# Reshaping a minibinder's interface with YlqD

The target is the YlqD protein from Alkalihalobacillus: MKFIRKAIVKHILTESKKEELLTDIQEQLFACQKEKKQLEFQQHKALKELGHKHDEHSIRLKYNKEIKKREERIHTLSFREQQIHKLELGSELKVDQVDLVIERNIGEEWFDEKSQLEIIVKDGLLIEYRESRNTHE

The starting design is an 80-residue minibinder: GMTEEEFYEDLKEALKEVFLELYPEIKKYPKAFSEAVDEVIDELKEKGNGLDIDGDVFQEAMDALKEEMDERIDEEEDDQ

Folding the sequences together gives this model.
Amino acid sequence: MKFIRKAIVKHILTESKKEELLTDIQEQLFACQKEKKQLEFQQHKALKELGHKHDEHSIRLKYNKEIKKREERIHTLSFREQQIHKLELGSELKVDQVDLVIERNIGEEWFDEKSQLEIIVKDGLLIEYRESRNTHE
Amino acid sequence: GMTEEEFYEDLKEALKEVFLELYPEIKKYPKAFSEAVDEVIDELKEKGNGLDIDGDVFQEAMDALKEEMDERIDEEEDDQ
């Protein structure tokens, strides 16, 4: 009989994978910093073109909210970058969860409910499939 | 390698620094801020499996801290 079980997909942090992750973060940082600069310019232009000051507060509030969202995103990406730099090569990174079709027949052992199925990928290759217990550490 | 304790300590340090930078008005409530940060970190520890490097955890912490600060500031104002 066939059953569906959840499995965690983990990637090995190779030099190639680490470079890929860092490059992706740096591209997102650059894009987000550009968006922030565009918002700052648009805010300055909107305030300069305003003939009277009675709308100034509303314009500042709108743009400051969007600028702050970009500032928070930049810090989020920076924190992620710092954590990636601290990881040792060979570390396993949790990146996804998938459904596996697994066969069990009457008389076979049932799955250990406290264990997790894990799929290990290294540079695009499936290298390991294992069952491991969820532990702290 | 990086441990779960190291991850959350890094997160706590970054969270304090960034939140003060972006929301400097909370300097008026130093006790509330310290308590709110500790609460947010404890809540995240209860949810996490350790070395999850998902960048969204920092934003989740920022969002949670905003809510926690609003709550604690209201409580201080009601107690006065």

The site centers on a target helix that runs from charged K68, E72 and R73, past H75, T76 and F79, to Q83 and K86. The binder's first and fourth helices lie against it, surrounding target F79 with mostly nonpolar side chains, while a binder loop reaches target L87 and L93.

All structures and binding changes here are computational predictions, not experimental observations. Each mutant is built on the best design so far and compared with it.

## M2L and F58L

Binder M2, in the N-terminal loop, rests against target Q83, K86 and L87. Binder F58, in the fourth helix, touches target H75, T76 and F79. With leucine at both positions, predicted binding is improved, and both replacements are carried forward.

Binder L2 keeps the same partners, while L58 gives up target H75, which now hydrogen-bonds to binder E21. The smaller side chain at 58 may let the helices settle together, though neither replacement is tested alone.

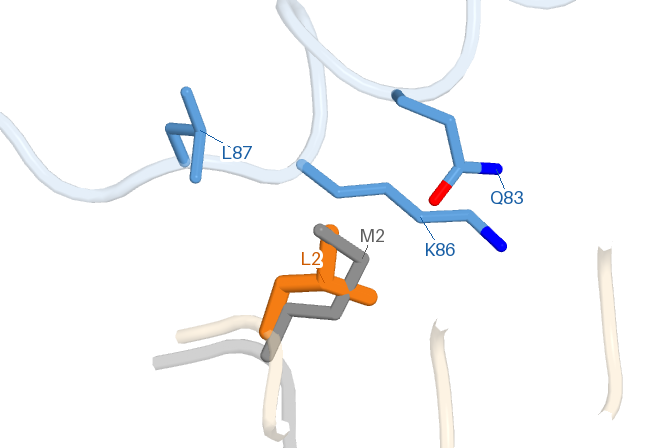
M2L is shown with target Q83, K86 and L87, with the old side chain gray, the new one orange and target residues blue. Here and below, any dashes link polar atoms that lie close in one sampled model; the description keeps to bonds found in a majority of the models.

## F7L and Y23W

Binder F7, in the first helix, lies against target F79 and Q83. The binder's loop residue Y23 touches target K68 and hydrogen-bonds to E72. This mutant ranks far lower.

No reliable bound arrangement emerges. Leucine may cover target F79 less fully, and tryptophan lacks the tyrosine hydroxyl that suits target E72.

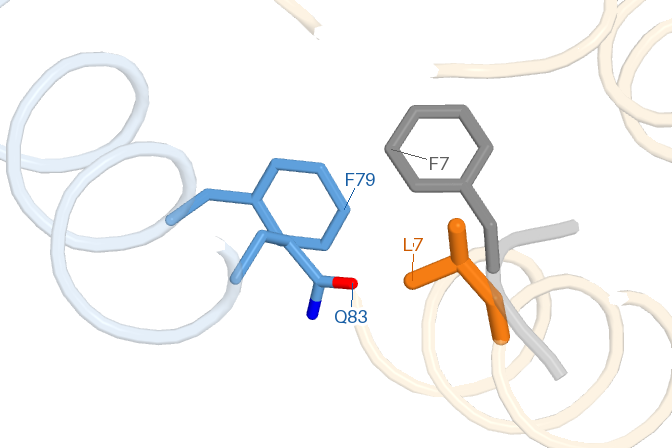
F7L is overlaid on the earlier pose beside target F79 and Q83.

## L2K and L22E

Binder L2 touches target Q83, K86 and L87. Binder L22, ending the first helix, contacts target E71 and E72 and makes a backbone hydrogen bond to K68. The pair is predicted to be severely damaging.

The binder shifts, its K2 finds no lasting partner, and its Y23 loses both contacts. Binder E22 sits close to target E72, so repulsion between carboxylates probably contributes.

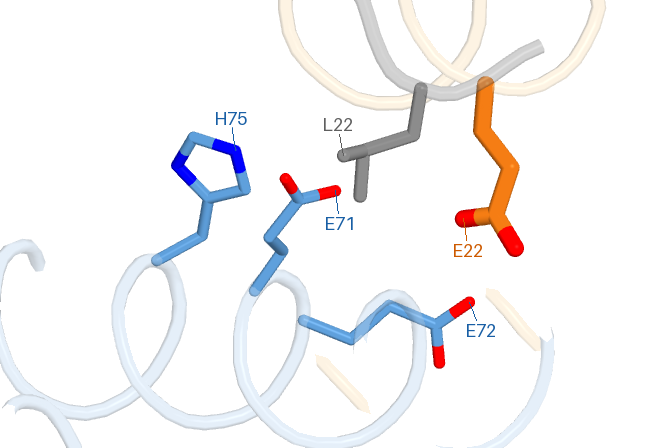
L22E is shown with target E71, E72 and H75.

## L22H and Q59R

Binder L22, beside target K68, E71 and E72, now changes along with fourth-helix Q59, which hydrogen-bonds to target E72 and touches T76. Predicted binding is reduced.

Binder H22 still meets target K68 and E72 but lacks the backbone hydrogen bond, and binder R59 only grazes target R73 and T76. Binder Y23 again loses its contacts. Fewer hydrogen bonds around target E72 may explain the decline.

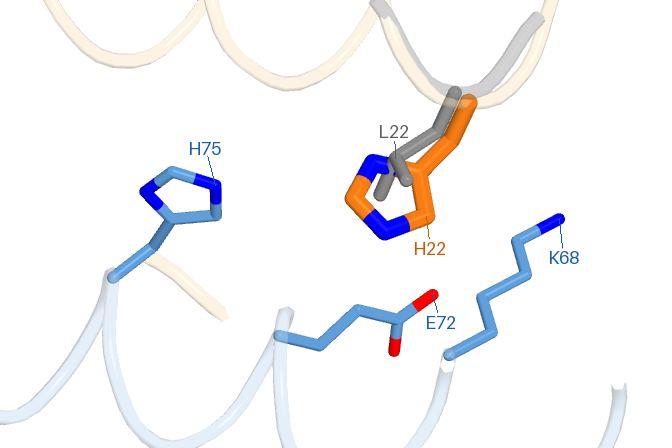
L22H is shown in the new pose with target K68, E72 and H75.

## G1M and N49D

Binder G1 only brushes target K86 and E88, and the binder's loop residue N49 has no stable target contact. By the model, this mutant is much less likely to bind.

It cannot be placed confidently on the target, and the sparse original contacts do not explain why.

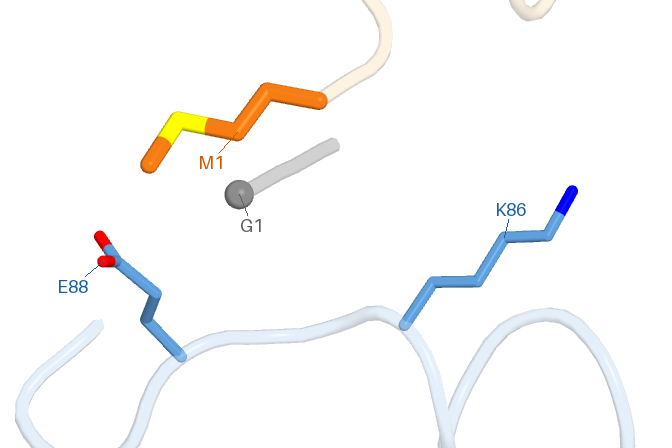
G1M is overlaid on the earlier pose near target K86 and E88.

## D10R and Y23D

Binder D10, in the first helix, touches target F79, hydrogen-bonds to Q83 and forms a salt bridge with K86. Binder Y23 contacts target K68 and E72. The combination is computed to be highly unfavorable.

The bound geometry is uncertain, but charge offers a plausible reason: arginine would face positive target K86, and aspartate negative target E72.

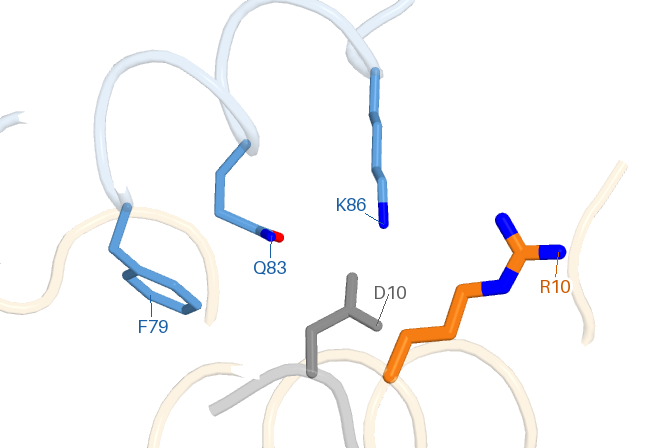
D10R is overlaid on the earlier pose with target F79, Q83 and K86.

## D52E and I53E

In the loop before the binder's fourth helix, D52 lightly touches target K94, and I53 leans on target Q83. The double glutamate mutant ranks higher and becomes the best design so far.

Binder E52 now rests on target K94. Binder E53 nestles among target H11, K17, L21, L93 and V95, with a hydrogen bond to H11 and a salt bridge to K17. The backbones of binder L51 and E53 also hydrogen-bond to that of target K94, on a strand. Glutamate seems to suit this pocket, offering methylene groups to its nonpolar walls and a carboxylate to its polar residues, although either replacement may contribute.

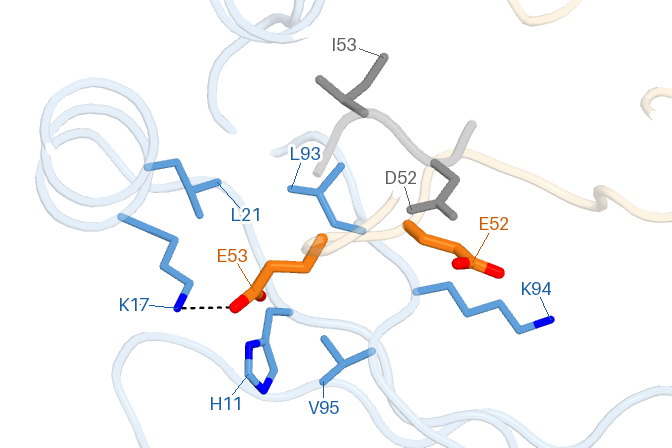
I53E and D52E are shown in the new pose with target H11, K17, L21, L93, K94 and V95.

## G50F and D54N

In the same binder loop, G50 has no persistent target contact and D54 just reaches target R80. These replacements are predicted to be advantageous, and both are kept.

The new residues make only glancing contacts, F50 with target K94 and N54 with target R80 and V95. Nearby, however, binder G48 gains a backbone hydrogen bond to target K94, and binder L51 settles onto target L93. Binder L2 also gains a backbone bond with target K86. The benefit may therefore be indirect, through a better-seated loop.

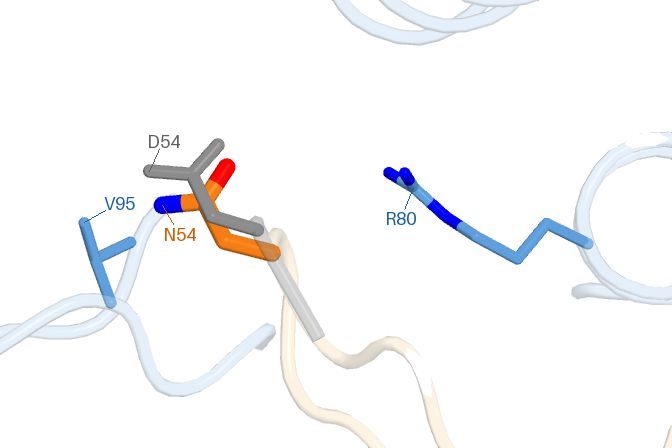
D54N is shown with target R80 and V95.

## L11D and L51H

Binder L11, in the first helix, presses on target F79. Binder L51 touches target L93 and pairs with the backbone of K94. Predicted binding is sharply reduced.

No dependable pose is found. Both replacements put polar groups against hydrophobic partners, and burying aspartate beside target F79 could be especially costly.

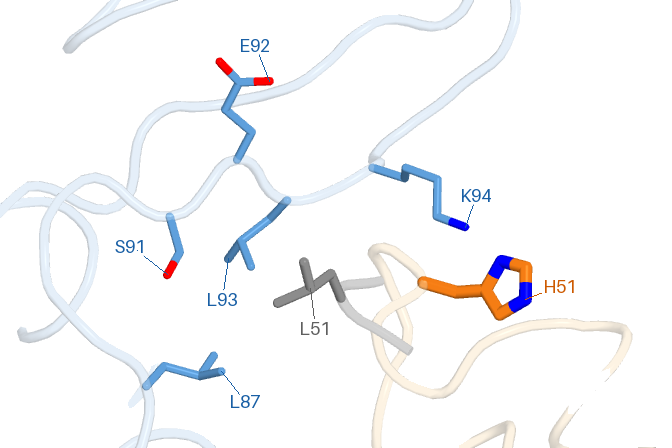
L51H is overlaid on the earlier pose with target L87 and S91 through K94.

## E21L and L58W

Binder E21, in the first helix, hydrogen-bonds to target H75, while binder L58 contacts target T76 and F79. The mutant ranks far below the best design so far.

Tryptophan adds contact with target H75 and a hydrogen bond to T76, but the new leucine cannot keep glutamate's hydrogen bond, and binder Q59 loses its bond to target E72. The bulky ring may disturb its neighbors more than its added contacts repay.

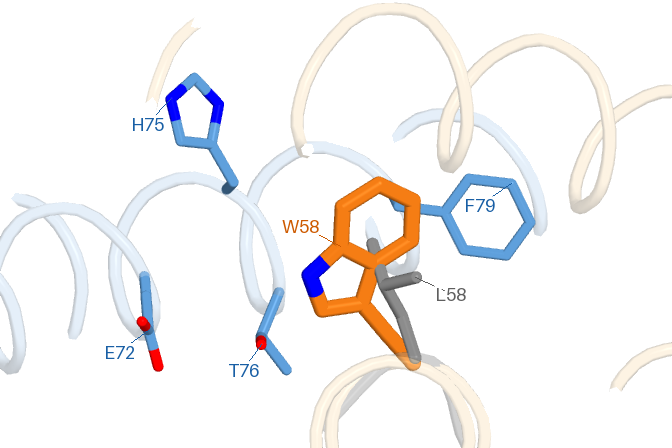
L58W is shown with target E72, H75, T76 and F79.

## L2A and L51M

Binder L2 contacts target K86 and L87, and binder L51 contacts target L93 and K94. Predicted binding is essentially unchanged, and the pair is not adopted.

Alanine loses steady contact, whereas methionine retains the backbone bond to target K94 and spreads across L87, S91 and L93. A loss and a gain may cancel, or both may matter little.

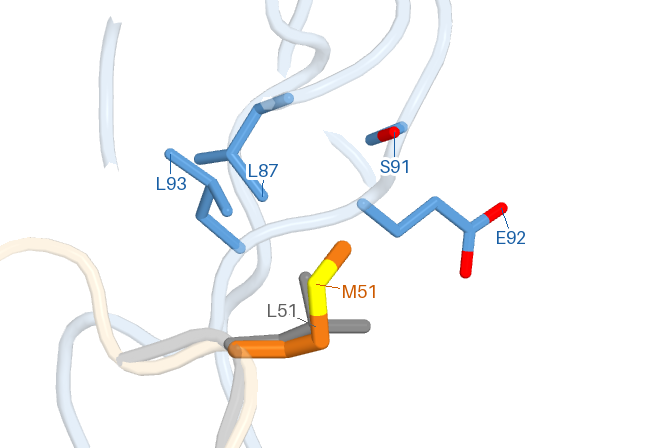
L51M is shown with target L87, S91, E92 and L93.

## K47G and E53V

Binder K47, in the third helix, has no regular target partner, while binder E53 fills the pocket by target H11 and K17. This change is computed to be unfavorable.

Valine preserves contact with target L21, L93 and V95 and the backbone pairing with K94, but loses the interactions with H11 and K17. That suggests the carboxylate matters, though glycine might also loosen the binder's helix.

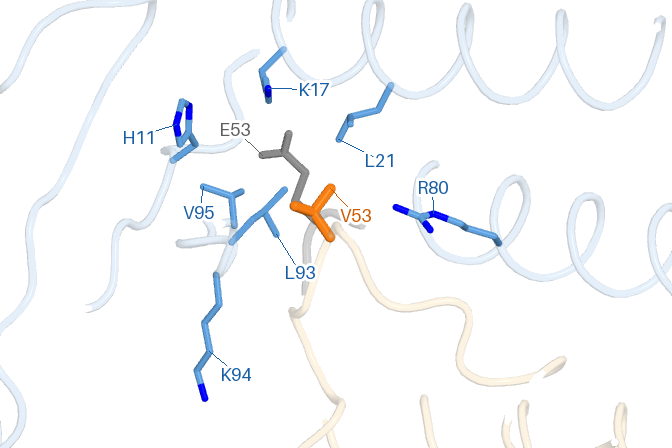
E53V is shown with target H11, K17, L21, R80, L93, K94 and V95.

## L51V and G55E

Binder L51 lies along target L93 and K94, and binder G55, in the same loop, makes a backbone hydrogen bond to target R80. The model rates this mutant less likely to bind.

Valine touches target L87 and L93 but loses the backbone pairing with K94, and glutamate scarcely meets target R80. Adding a beta-branched residue and removing a flexible glycine may both distort the loop.

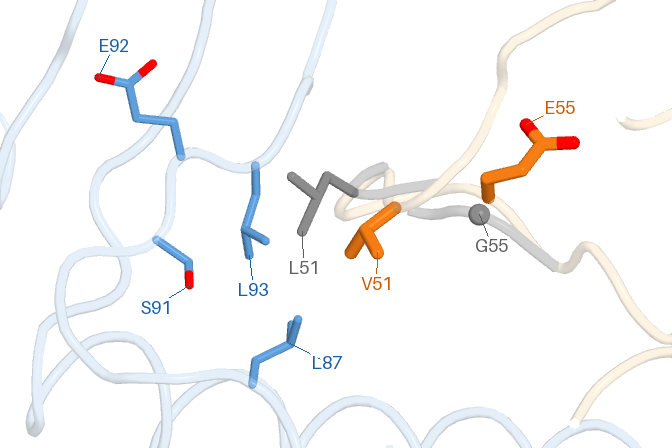
L51V and G55E are shown with target L87, S91, E92 and L93.

## F7S and L58R

Binder F7 and L58 both touch target F79, and also target Q83 and T76, respectively. Replacing them with serine and arginine greatly reduces predicted binding.

The model settles on no convincing complex. Removing an aromatic ring while introducing a charge probably disrupts the nonpolar cluster around target F79.

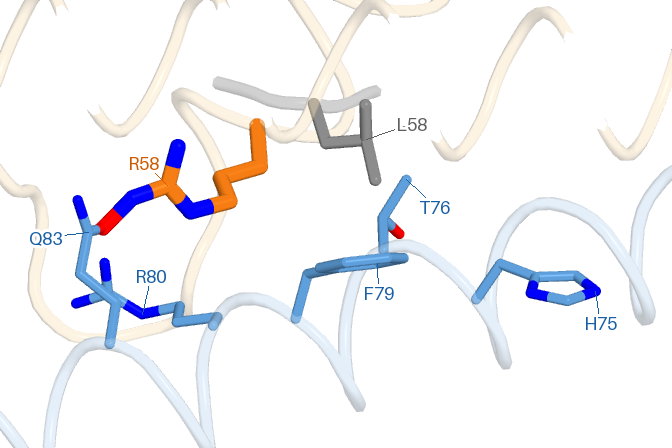
L58R is overlaid on the earlier pose with target H75, T76, F79, R80 and Q83.

## E46F and D63N

Binder E46, in the third helix, makes no sustained target contact. Binder D63, in the fourth, sits near the like charge of target E72. The replacements are predicted to be tolerated, ranking about the same, and are not retained.

Binder F46 finds no steady partner, and N63 only skims target E72. Removing the like-charge pairing brings no evident gain, perhaps because binder K66 already offsets it.

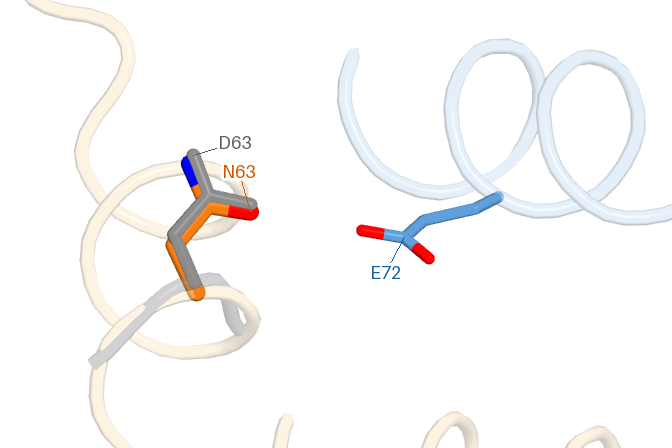
D63N is shown beside target E72.

## L2Y and L58R

Binder L2 touches target K86 and L87, with a backbone bond to K86, and binder L58 sits on target T76 and F79. This mutant is computed to be strongly unfavorable.

Tyrosine hydrogen-bonds to target Q83 but loses the backbone bond. Arginine still lies against target T76 and F79, yet binder D10, E21 and Q59 all lose hydrogen bonds. Both mutants containing L58R rank far lower, suggesting that a long, charged side chain fits poorly here, although it is never tested alone.

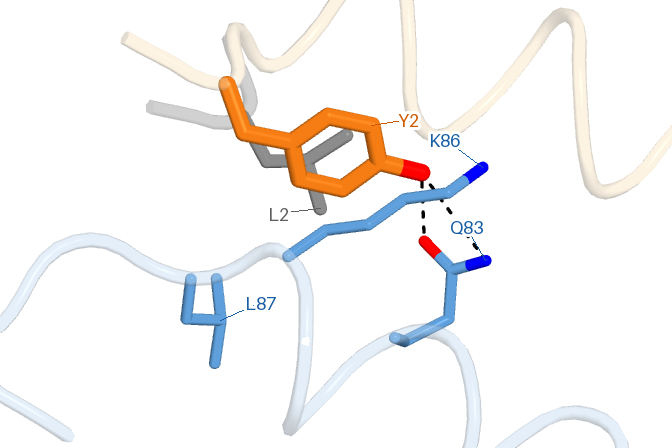
L2Y is shown with target Q83, K86 and L87.

## The design with M2L, G50F, D52E, I53E, D54N and F58L

The best design overall ranks far higher than the start and has a confidently predicted interface: GLTEEEFYEDLKEALKEVFLELYPEIKKYPKAFSEAVDEVIDELKEKGNFLEENGDVLQEAMDALKEEMDERIDEEEDDQ

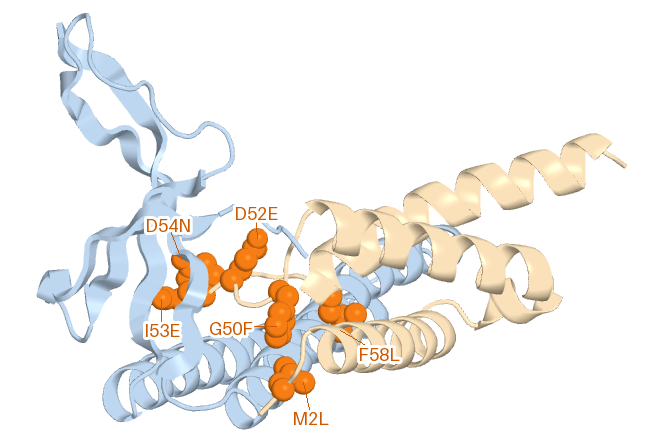
The final complex shows the target in pale blue and the binder in pale orange, with side chains that differ from the start as orange spheres.

## What YlqD wants from a binder

The predictions favor nonpolar cover for target F79, supplied by binder F7, L11, A14 and a medium-sized side chain such as leucine at 58. Polar partners flank this core: binder D10 for target Q83 and K86, binder E21 for target H75, and binder Y23, Q59 and K66 for target E72, with binder L22 alongside.

They also favor a binder loop that pairs with the target strand at K94. In that loop, leucine or methionine suits position 51, glutamate at 53 reaches target H11 and K17, and glycine at 55 offers its backbone to target R80.

Because the replacements come in pairs, these individual preferences remain inferences. Taken together, the predictions argue against charged or oversized side chains in the core around target F79, new like charges facing target E72 or K86, and loop changes that sacrifice backbone hydrogen bonds.